The target was a Mut7-C RNAse domain-containing protein from a Candidatus Jordarchaeia archaeon.

Target sequence: MSVYKEESYGGERRFACDAMLGRLARWLRLLGYYTFYSPKIGDNELLEVCIREDLNLLTRDVDFFKRATSCGLKVKLIQKNSFEEQFFEVAGFFGLNLSISPENSRCPECNGLIQSVDREEIKYKVSANTLDSYDAFWICTNCGQVYWRGRMWRSMTRIVERTKEKLKSRV

Starting minibinder sequence: QAPPEQRARRRERVLAQVRELRQIPGPEGREAVANNAALALVFLGLDEPAMRERVRPLMSPEVWERFQELLREHKADYARRHQ

In silico complex, binder last:
Amino acid sequence: MSVYKEESYGGERRFACDAMLGRLARWLRLLGYYTFYSPKIGDNELLEVCIREDLNLLTRDVDFFKRATSCGLKVKLIQKNSFEEQFFEVAGFFGLNLSISPENSRCPECNGLIQSVDREEIKYKVSANTLDSYDAFWICTNCGQVYWRGRMWRSMTRIVERTKEKLKSRV
Amino acid sequence: QAPPEQRARRRERVLAQVRELRQIPGPEGREAVANNAALALVFLGLDEPAMRERVRPLMSPEVWERFQELLREHKADYARRHQ
Repeated sequence: MSVYKEESYGGERRFACDAMLGRLARWLRLLGYYTFYSPKIGDNELLEVCIREDLNLLTRDVDFFKRATSCGLKVKLIQKNSFEEQFFEVAGFFGLNLSISPENSRCPECNGLIQSVDREEIKYKVSANTLDSYDAFWICTNCGQVYWRGRMWRSMTRIVERTKEKLKSRV
Repeated sequence: QAPPEQRARRRERVLAQVRELRQIPGPEGREAVANNAALALVFLGLDEPAMRERVRPLMSPEVWERFQELLREHKADYARRHQ
């Protein structure tokens, strides 16, 4: 059972991000793509993870990109400076499905699976103000982090919609 | 360490990757094939006689020799890092 969840989840596009791409990793997870990210991982261990898990490596490091290429890895060099440009480039290059909802997301903190959760189960994990302001909550089944559709969710949705529009204009 | 079904899937994945990479022309392709196969066998724990026999026909004699050099090097490096 867990093999199906781990190895087949997220379709054919599974990622690893180098330490400099933490925000991109979190957004790929929110889009539902398995994305390995560890800010403390060294290049050798990251290369090993990519081979073991069959991941598409995203990196800003030109030397690491060359090394990964010489090892036959699937690797993409990310040279844009702004996050929105980086996201646009990756979304277009990999043909990402830009449909976001918590039901289809992975945990941005730990890559785990997320499920809806009753208010009663999480009432001691969030502020009273949050409980009063939002109707729906989700929890990561791996790390226990609680999520809701707050202000940051709205900001993310805007960038995703702009990205969709820009990708349409390329047709 | 991996379950038998997972190990079988990983073997097939390695072979498929070798078949894809061998289509890359020139010295860069030959190096990528040898290096990817060697790293995969080490990192996935798949360096065993039966697997080597499955890999060998996918490589020219020159690539096979380079693969064996890299396999030795990567095994030594892996052992140092993972005692």

All structures and effects on binding were computed from a model of the interface, not measured.

## Trial 1: Arg13Tyr

Arg13, on the binder's first helix, hydrogen-bonded to the backbone of target Ile51 and Arg52 and rested against Asp54. Swapping it for tyrosine was predicted to be severely damaging, and the starting design remained the incumbent. The variant could not be placed reliably on the target. A rigid phenol probably could not stand in for a flexible, positive hydrogen-bond donor beside an aspartate.

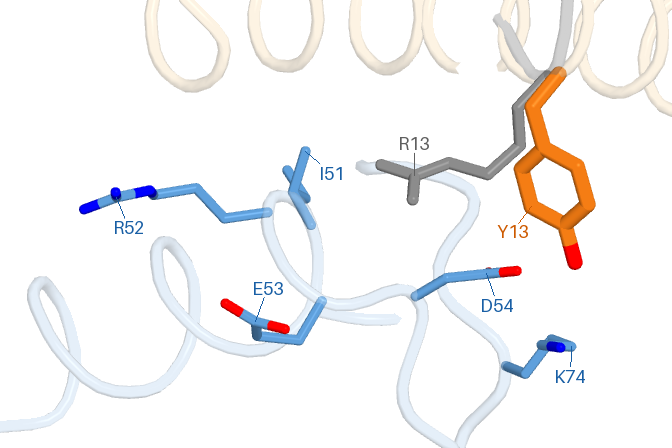
Arg13Tyr overlaid on the earlier pose, with the old side chain gray, the new one orange, and target Ile51, Arg52, Glu53, Asp54 and Lys74 blue. Here and below, any dashes link polar atoms that lie close in one sampled model; the text follows the consensus of the predictions, so the two can differ.

## Trial 2: Asn36Trp

Tryptophan replaced Asn36 of binder helix 2, which had hydrogen-bonded to the backbone of target Cys71. Predicted affinity rose, and the variant became the incumbent. Trp36 bonded to Cys71 backbone to backbone and lay against target Gly72, while binder Arg81 and His82 lost their polar links to target Glu48. The broad ring may have helped by covering more surface.

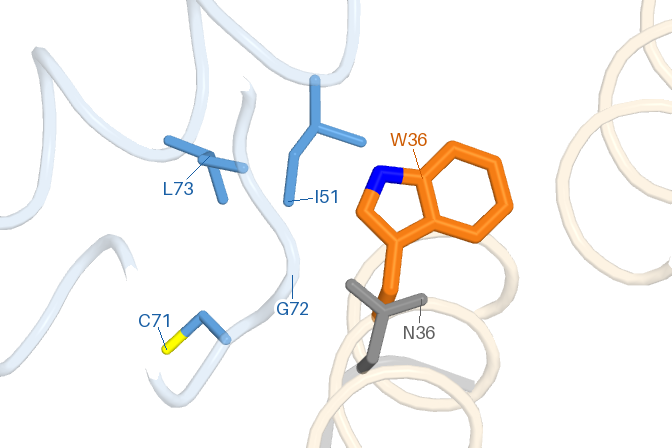
Asn36Trp beside target Ile51, Cys71, Gly72 and Leu73.

## Trial 3: Tyr78Arg

Tyr78, on binder helix 4, only grazed target Glu48 and Arg52. With arginine in its place, predicted affinity fell steeply, and tyrosine was retained. No dependable binding arrangement emerged. Repulsion from Arg52 may have outweighed any attraction to Glu48, although such faint original contacts explained little.

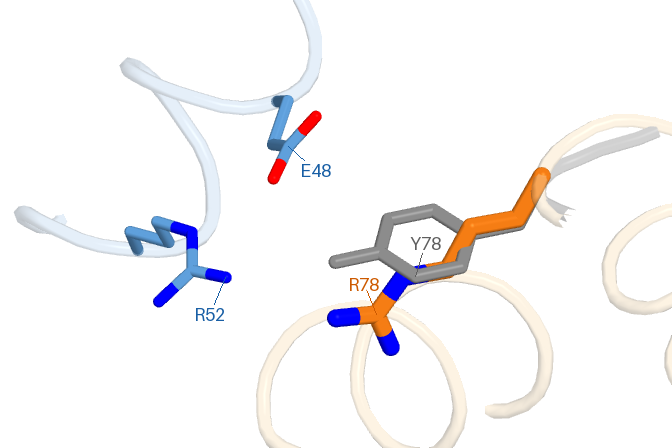
Tyr78Arg superimposed on the earlier pose, with target Glu48 and Arg52.

## Trial 4: Arg10Asn

Arg10 of binder helix 1, which held a positive charge close to target Arg52, was swapped for asparagine. The variant came out ahead in the prediction and was carried forward. Asn10 made no lasting contact with the target, so the gain most likely came from relieving repulsion between like charges.

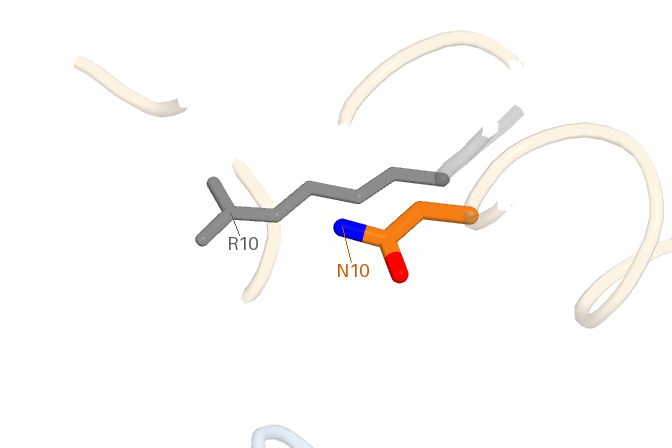
Arg10Asn, with no target residue near enough to be drawn.

## Trial 5: Leu39Met

On binder helix 2, Leu39 nestled against target Ile51 and Cys71. Methionine was predicted to be tolerated here, with no clear gain, so the incumbent stood. Met39 touched the same pair. Elsewhere, binder Tyr78 and His82 picked up contacts with target Glu48, and binder Trp36 stopped leaning on Cys71. A flexible, nonpolar chain of similar size apparently served as well as leucine.

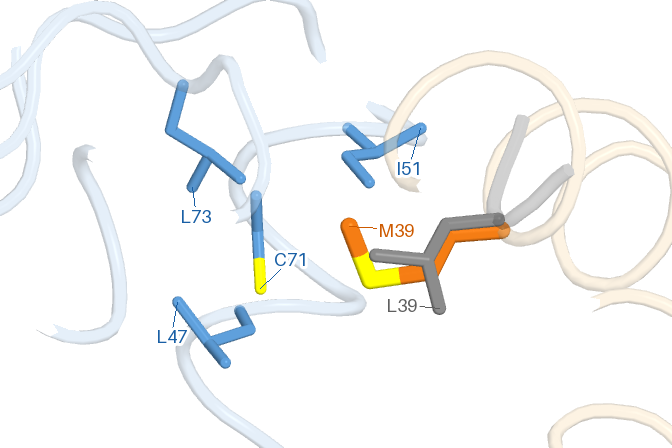
Leu39Met with target Leu47, Ile51, Cys71 and Leu73.

## Trial 6: Leu39Lys

The same binder leucine, seated on target Ile51 and Cys71, was next changed to lysine. Predicted affinity was far lower, and the swap was dropped. The modelled complex was too uncertain for contacts to be read. A likely cause was the cost of stripping water from a charged amine to press it onto a nonpolar patch.

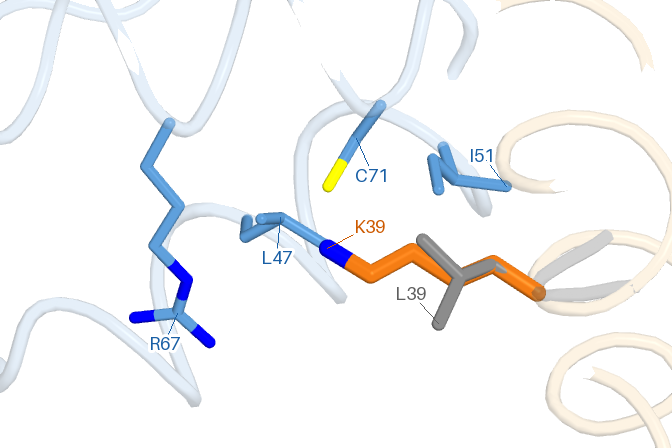
Leu39Lys laid over the earlier pose, with target Leu47, Ile51, Arg67 and Cys71.

## Trial 7: Asn35Trp

Asn35 of binder helix 2 hydrogen-bonded to the backbone of target Ser70 and touched Cys71. Its tryptophan variant came out far behind in the prediction, leaving the incumbent in place. The binder no longer had a well-defined position on the target. Plausibly the large ring both sacrificed the hydrogen bond and crowded a site suited to a small amide.

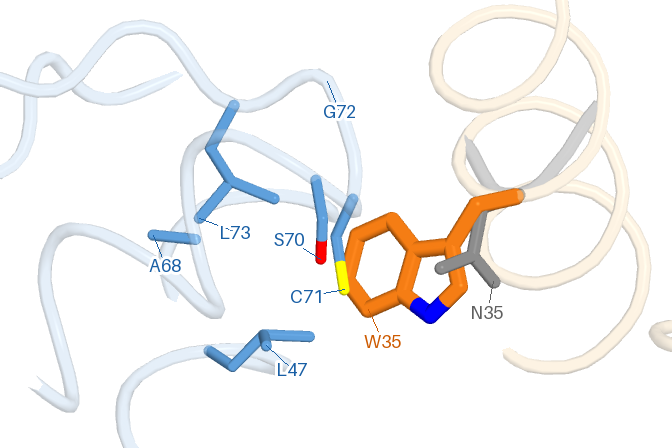
Asn35Trp overlaid on the earlier pose, near target Ser70, Cys71 and Gly72.

## Trial 8: Leu21Phe

Phenylalanine replaced Leu21, which lay against target Gly72 from binder helix 1. Predicted affinity fell sharply, and leucine stayed. Phe21 still met Gly72, so the contacts did not explain the loss. The stiff ring may have fitted less comfortably against the backbone of the target loop.

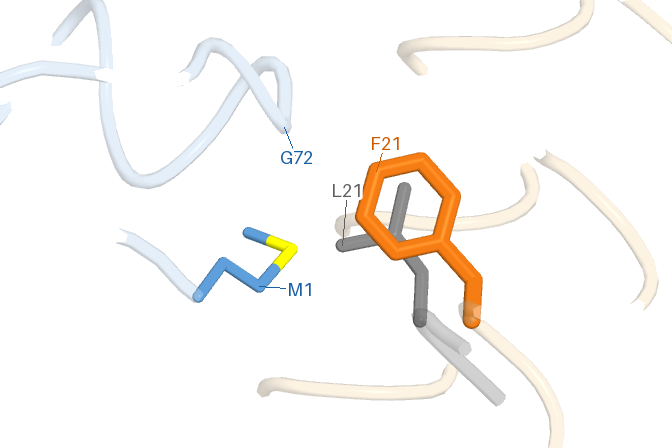
Leu21Phe with target Met1 and Gly72.

## Trial 9: Phe43Arg

Phe43, on binder helix 2, covered target Leu47, Glu48 and Ile51, and its backbone hydrogen-bonded to target Arg52. The swap to arginine was predicted to be highly damaging and was not kept. It yielded no trustworthy model of the complex. Although arginine could in principle have paired with Glu48, nonpolar coverage seemed to matter more here.

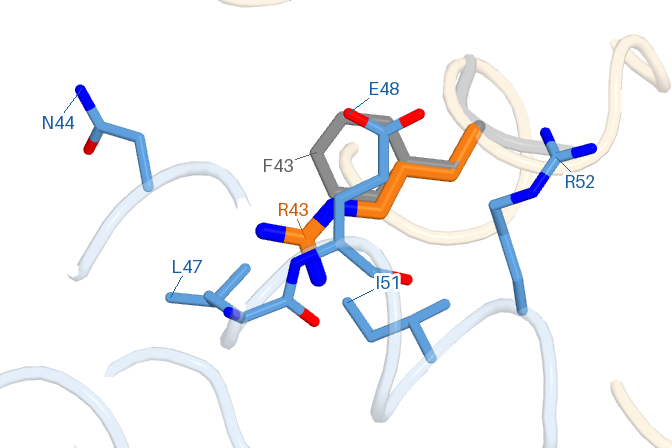
Phe43Arg superimposed on the earlier pose, with target Asn44, Leu47, Glu48, Ile51 and Arg52.

## Trial 10: Gln17Arg

In the incumbent, Gln17 of binder helix 1 merely brushed target Gly72. With arginine there, predicted affinity was higher, and this variant took over. Arg17 hydrogen-bonded to the backbone of target Gly72 and Leu73, while binder Trp36 traded contact with target Cys71 for Ile51. The longer side chain probably brought its donors within reach of the loop's carbonyls.

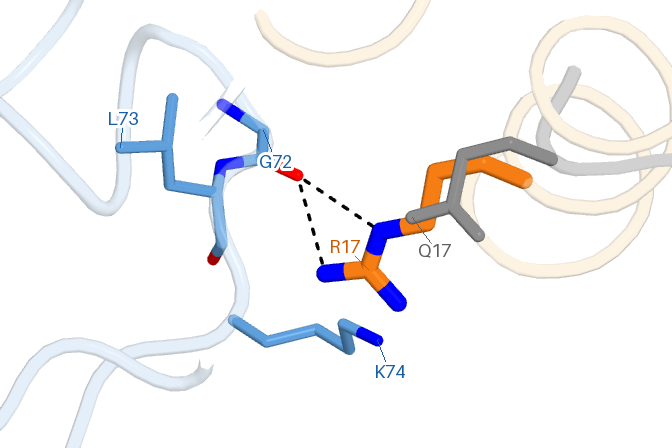
Gln17Arg beside target Gly72, Leu73 and Lys74.

## Trial 11: Phe43Tyr

Binder Phe43, now resting on target Glu48 and Ile51 with its backbone bonded to Arg52, was swapped for tyrosine. Predicted affinity was essentially unchanged, and the incumbent held. Tyr43 kept the packing but lacked the backbone bond. Binder Trp36 regained its backbone bond with target Cys71, and binder Arg81 touched target Asn44. Preserving the ring was apparently sufficient.

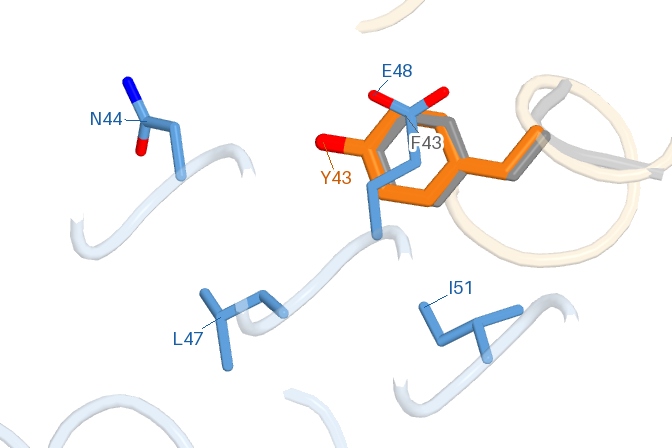
Phe43Tyr with target Asn44, Leu47, Glu48 and Ile51.

## Trial 12: Ala40Val

Ala40 of binder helix 2 made only glancing contact with target Ile51. Enlarging it to valine put the design far behind in the prediction, so alanine remained. Val40 did press on Ile51, but binder Trp36 lost its own contact there, and binder Arg17 lost its bond to target Leu73. The added branching may have wedged neighboring parts of the interface apart.

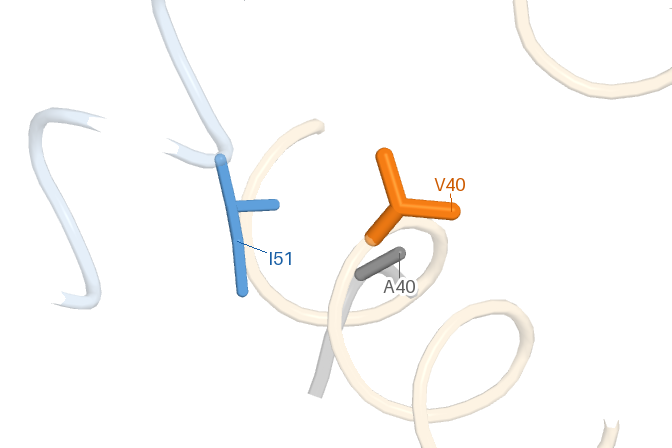
Ala40Val next to target Ile51.

## Trial 13: Phe43Leu

Leucine took the place of binder Phe43, whose ring lay on target Glu48 and Ile51. The swap was predicted to be tolerated, though it did not displace the incumbent. Leu43 preserved both contacts and the backbone bond to target Arg52, while binder Tyr78 lost a hydrogen bond to that arginine. The position seemed to need nonpolar bulk, aromatic or otherwise.

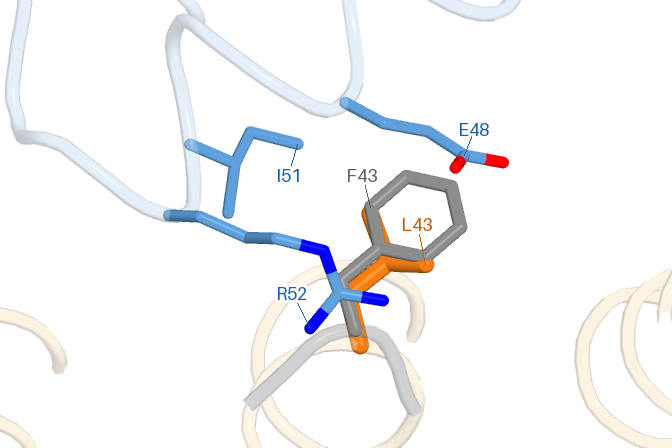
Phe43Leu with target Glu48, Ile51 and Arg52.

## Trial 14: Leu39Tyr

Binder Leu39, still in contact with target Ile51 and Cys71, was exchanged for tyrosine. Predicted affinity fell a long way, and the swap was discarded. Tyr39 reached the same residues, but binder Trp36 parted from Ile51, and binder Leu44 and Tyr78 lost their contacts with target Arg52. The ring was probably too large for a space that accommodated leucine or methionine.

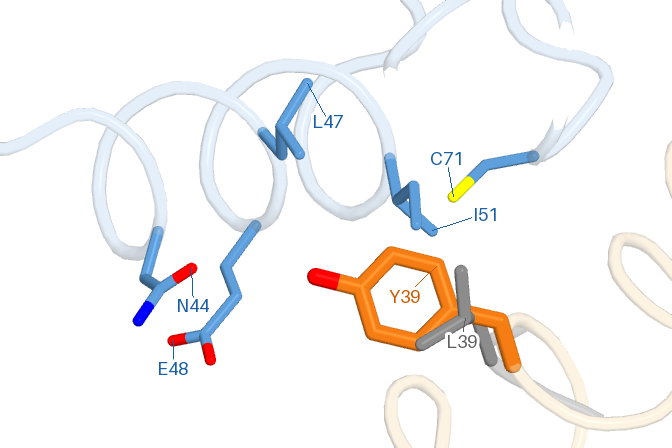
Leu39Tyr among target Asn44, Leu47, Glu48, Ile51 and Cys71.

## Trial 15: Arg17Lys

Lysine replaced binder Arg17, which had bonded to the backbone of target Gly72 and Leu73. Predicted affinity was lower, and arginine was kept. Lys17 only skimmed target Asp54, Gly72 and Lys74, and the salt bridges from binder Arg13 to target Asp54 and binder Arg81 to target Glu48 disappeared. Since the charge was conserved, arginine's advantage likely lay in its reach and its flat array of donors.

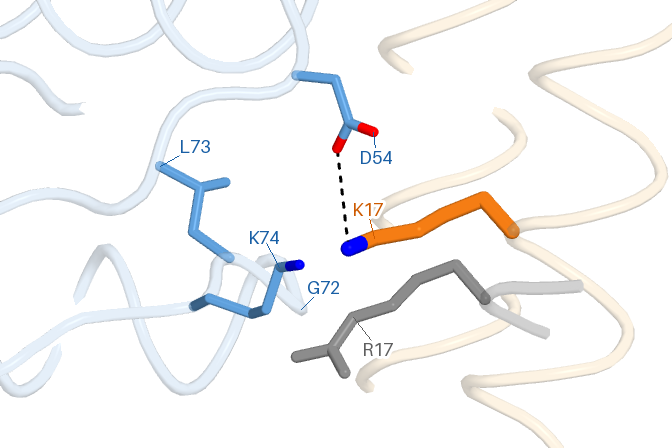
Arg17Lys with target Asp54, Gly72, Leu73 and Lys74.

## Trial 16: Trp36Asn

Binder Trp36, lying across target Ile51 and Gly72, was returned to asparagine. The two designs came out about level in the prediction, and tryptophan stayed. Asn36 hydrogen-bonded to the backbone of target Cys71 and Gly72 and still touched the glycine, while binder Phe43 gained contact with target Leu47. Tryptophan's earlier edge apparently depended on context, perhaps fading once binder Arg17 held the same loop.

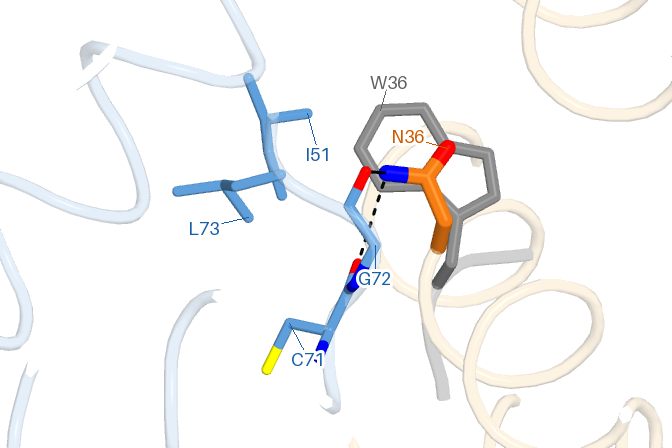
Trp36Asn beside target Ile51, Cys71, Gly72 and Leu73.

## Trial 17: Ala76Glu

Ala76, on binder helix 4, had no persistent contact with the target. A swap to glutamate left predicted affinity about where it was and was not adopted. Glu76 found no partner either, which presumably explained why its charge mattered so little.

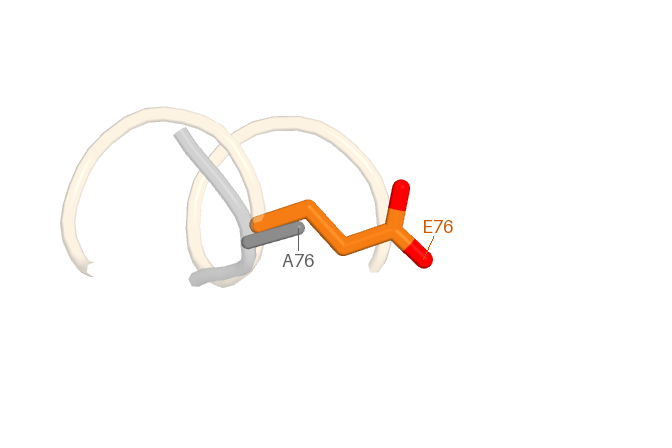
Ala76Glu, with no target residue close enough to appear.

## Trial 18: Leu21Phe

Binder Leu21, adjoining target Gly72, was again swapped for phenylalanine, this time with Arg17 in the binder. The variant came out behind in the prediction and was set aside. Phe21 still touched Gly72, but Arg17 lost its bond to target Leu73, and binder Arg13 and Arg81 lost their salt bridges to target Asp54 and Glu48. The larger ring may have shifted how the binder sat.

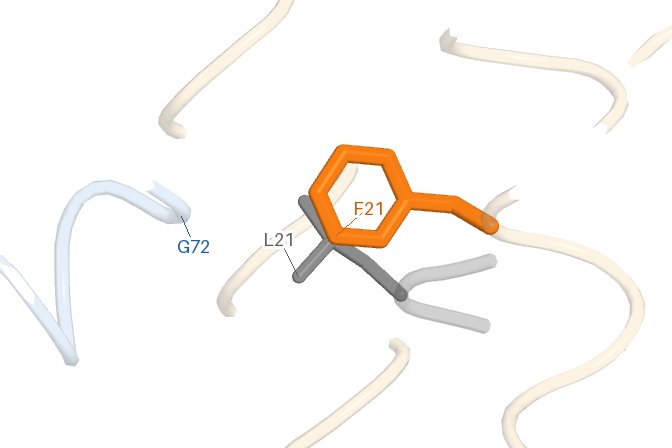
Leu21Phe next to target Gly72.

## What the target wanted

The best design carried Arg10Asn, Gln17Arg and Asn36Trp. Its predicted affinity was far higher than that of the starting design, and its interface was modelled with confidence.

Final sequence: QAPPEQRARNRERVLARVRELRQIPGPEGREAVANWAALALVFLGLDEPAMRERVRPLMSPEVWERFQELLREHKADYARRHQ

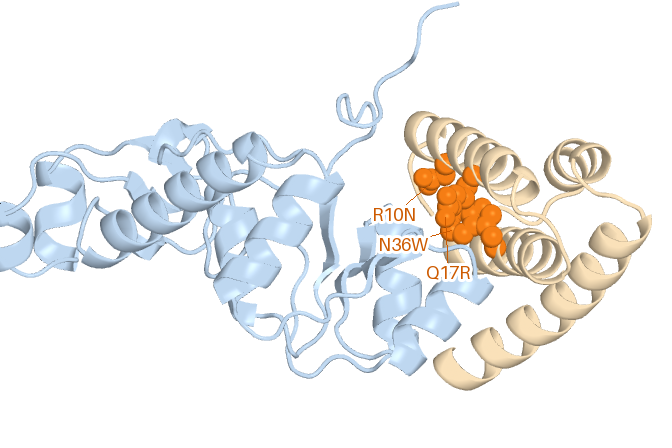
The final complex, with the target pale blue, the binder pale orange and the side chains that differ from the start as orange spheres.

The predictions favored a closely fitted nonpolar center over target Ile51 and Cys71. In the binder, that meant leucine or methionine at 39, a small alanine at 40, and phenylalanine, tyrosine or leucine at 43. Against target Gly72, they preferred leucine to phenylalanine at binder position 21 and, in the final setting, accepted tryptophan or asparagine at 36.

Around that center, they favored hydrogen bonds to the target's backbone, supplied by binder Arg13, Arg17 and Asn35, with Arg13 also pairing with target Asp54. Near target Arg52, neutral asparagine at binder position 10 and tyrosine at 78 each fared better than arginine. Binder Leu44 and Arg81 also met the target, at Arg52 and Glu48 respectively, but were never varied.

The changes to avoid, according to the predictions, were positive charge at binder positions 10, 39, 43 and 78, extra bulk at 21, 35, 39 and 40, and loss of the arginines at 13 and 17.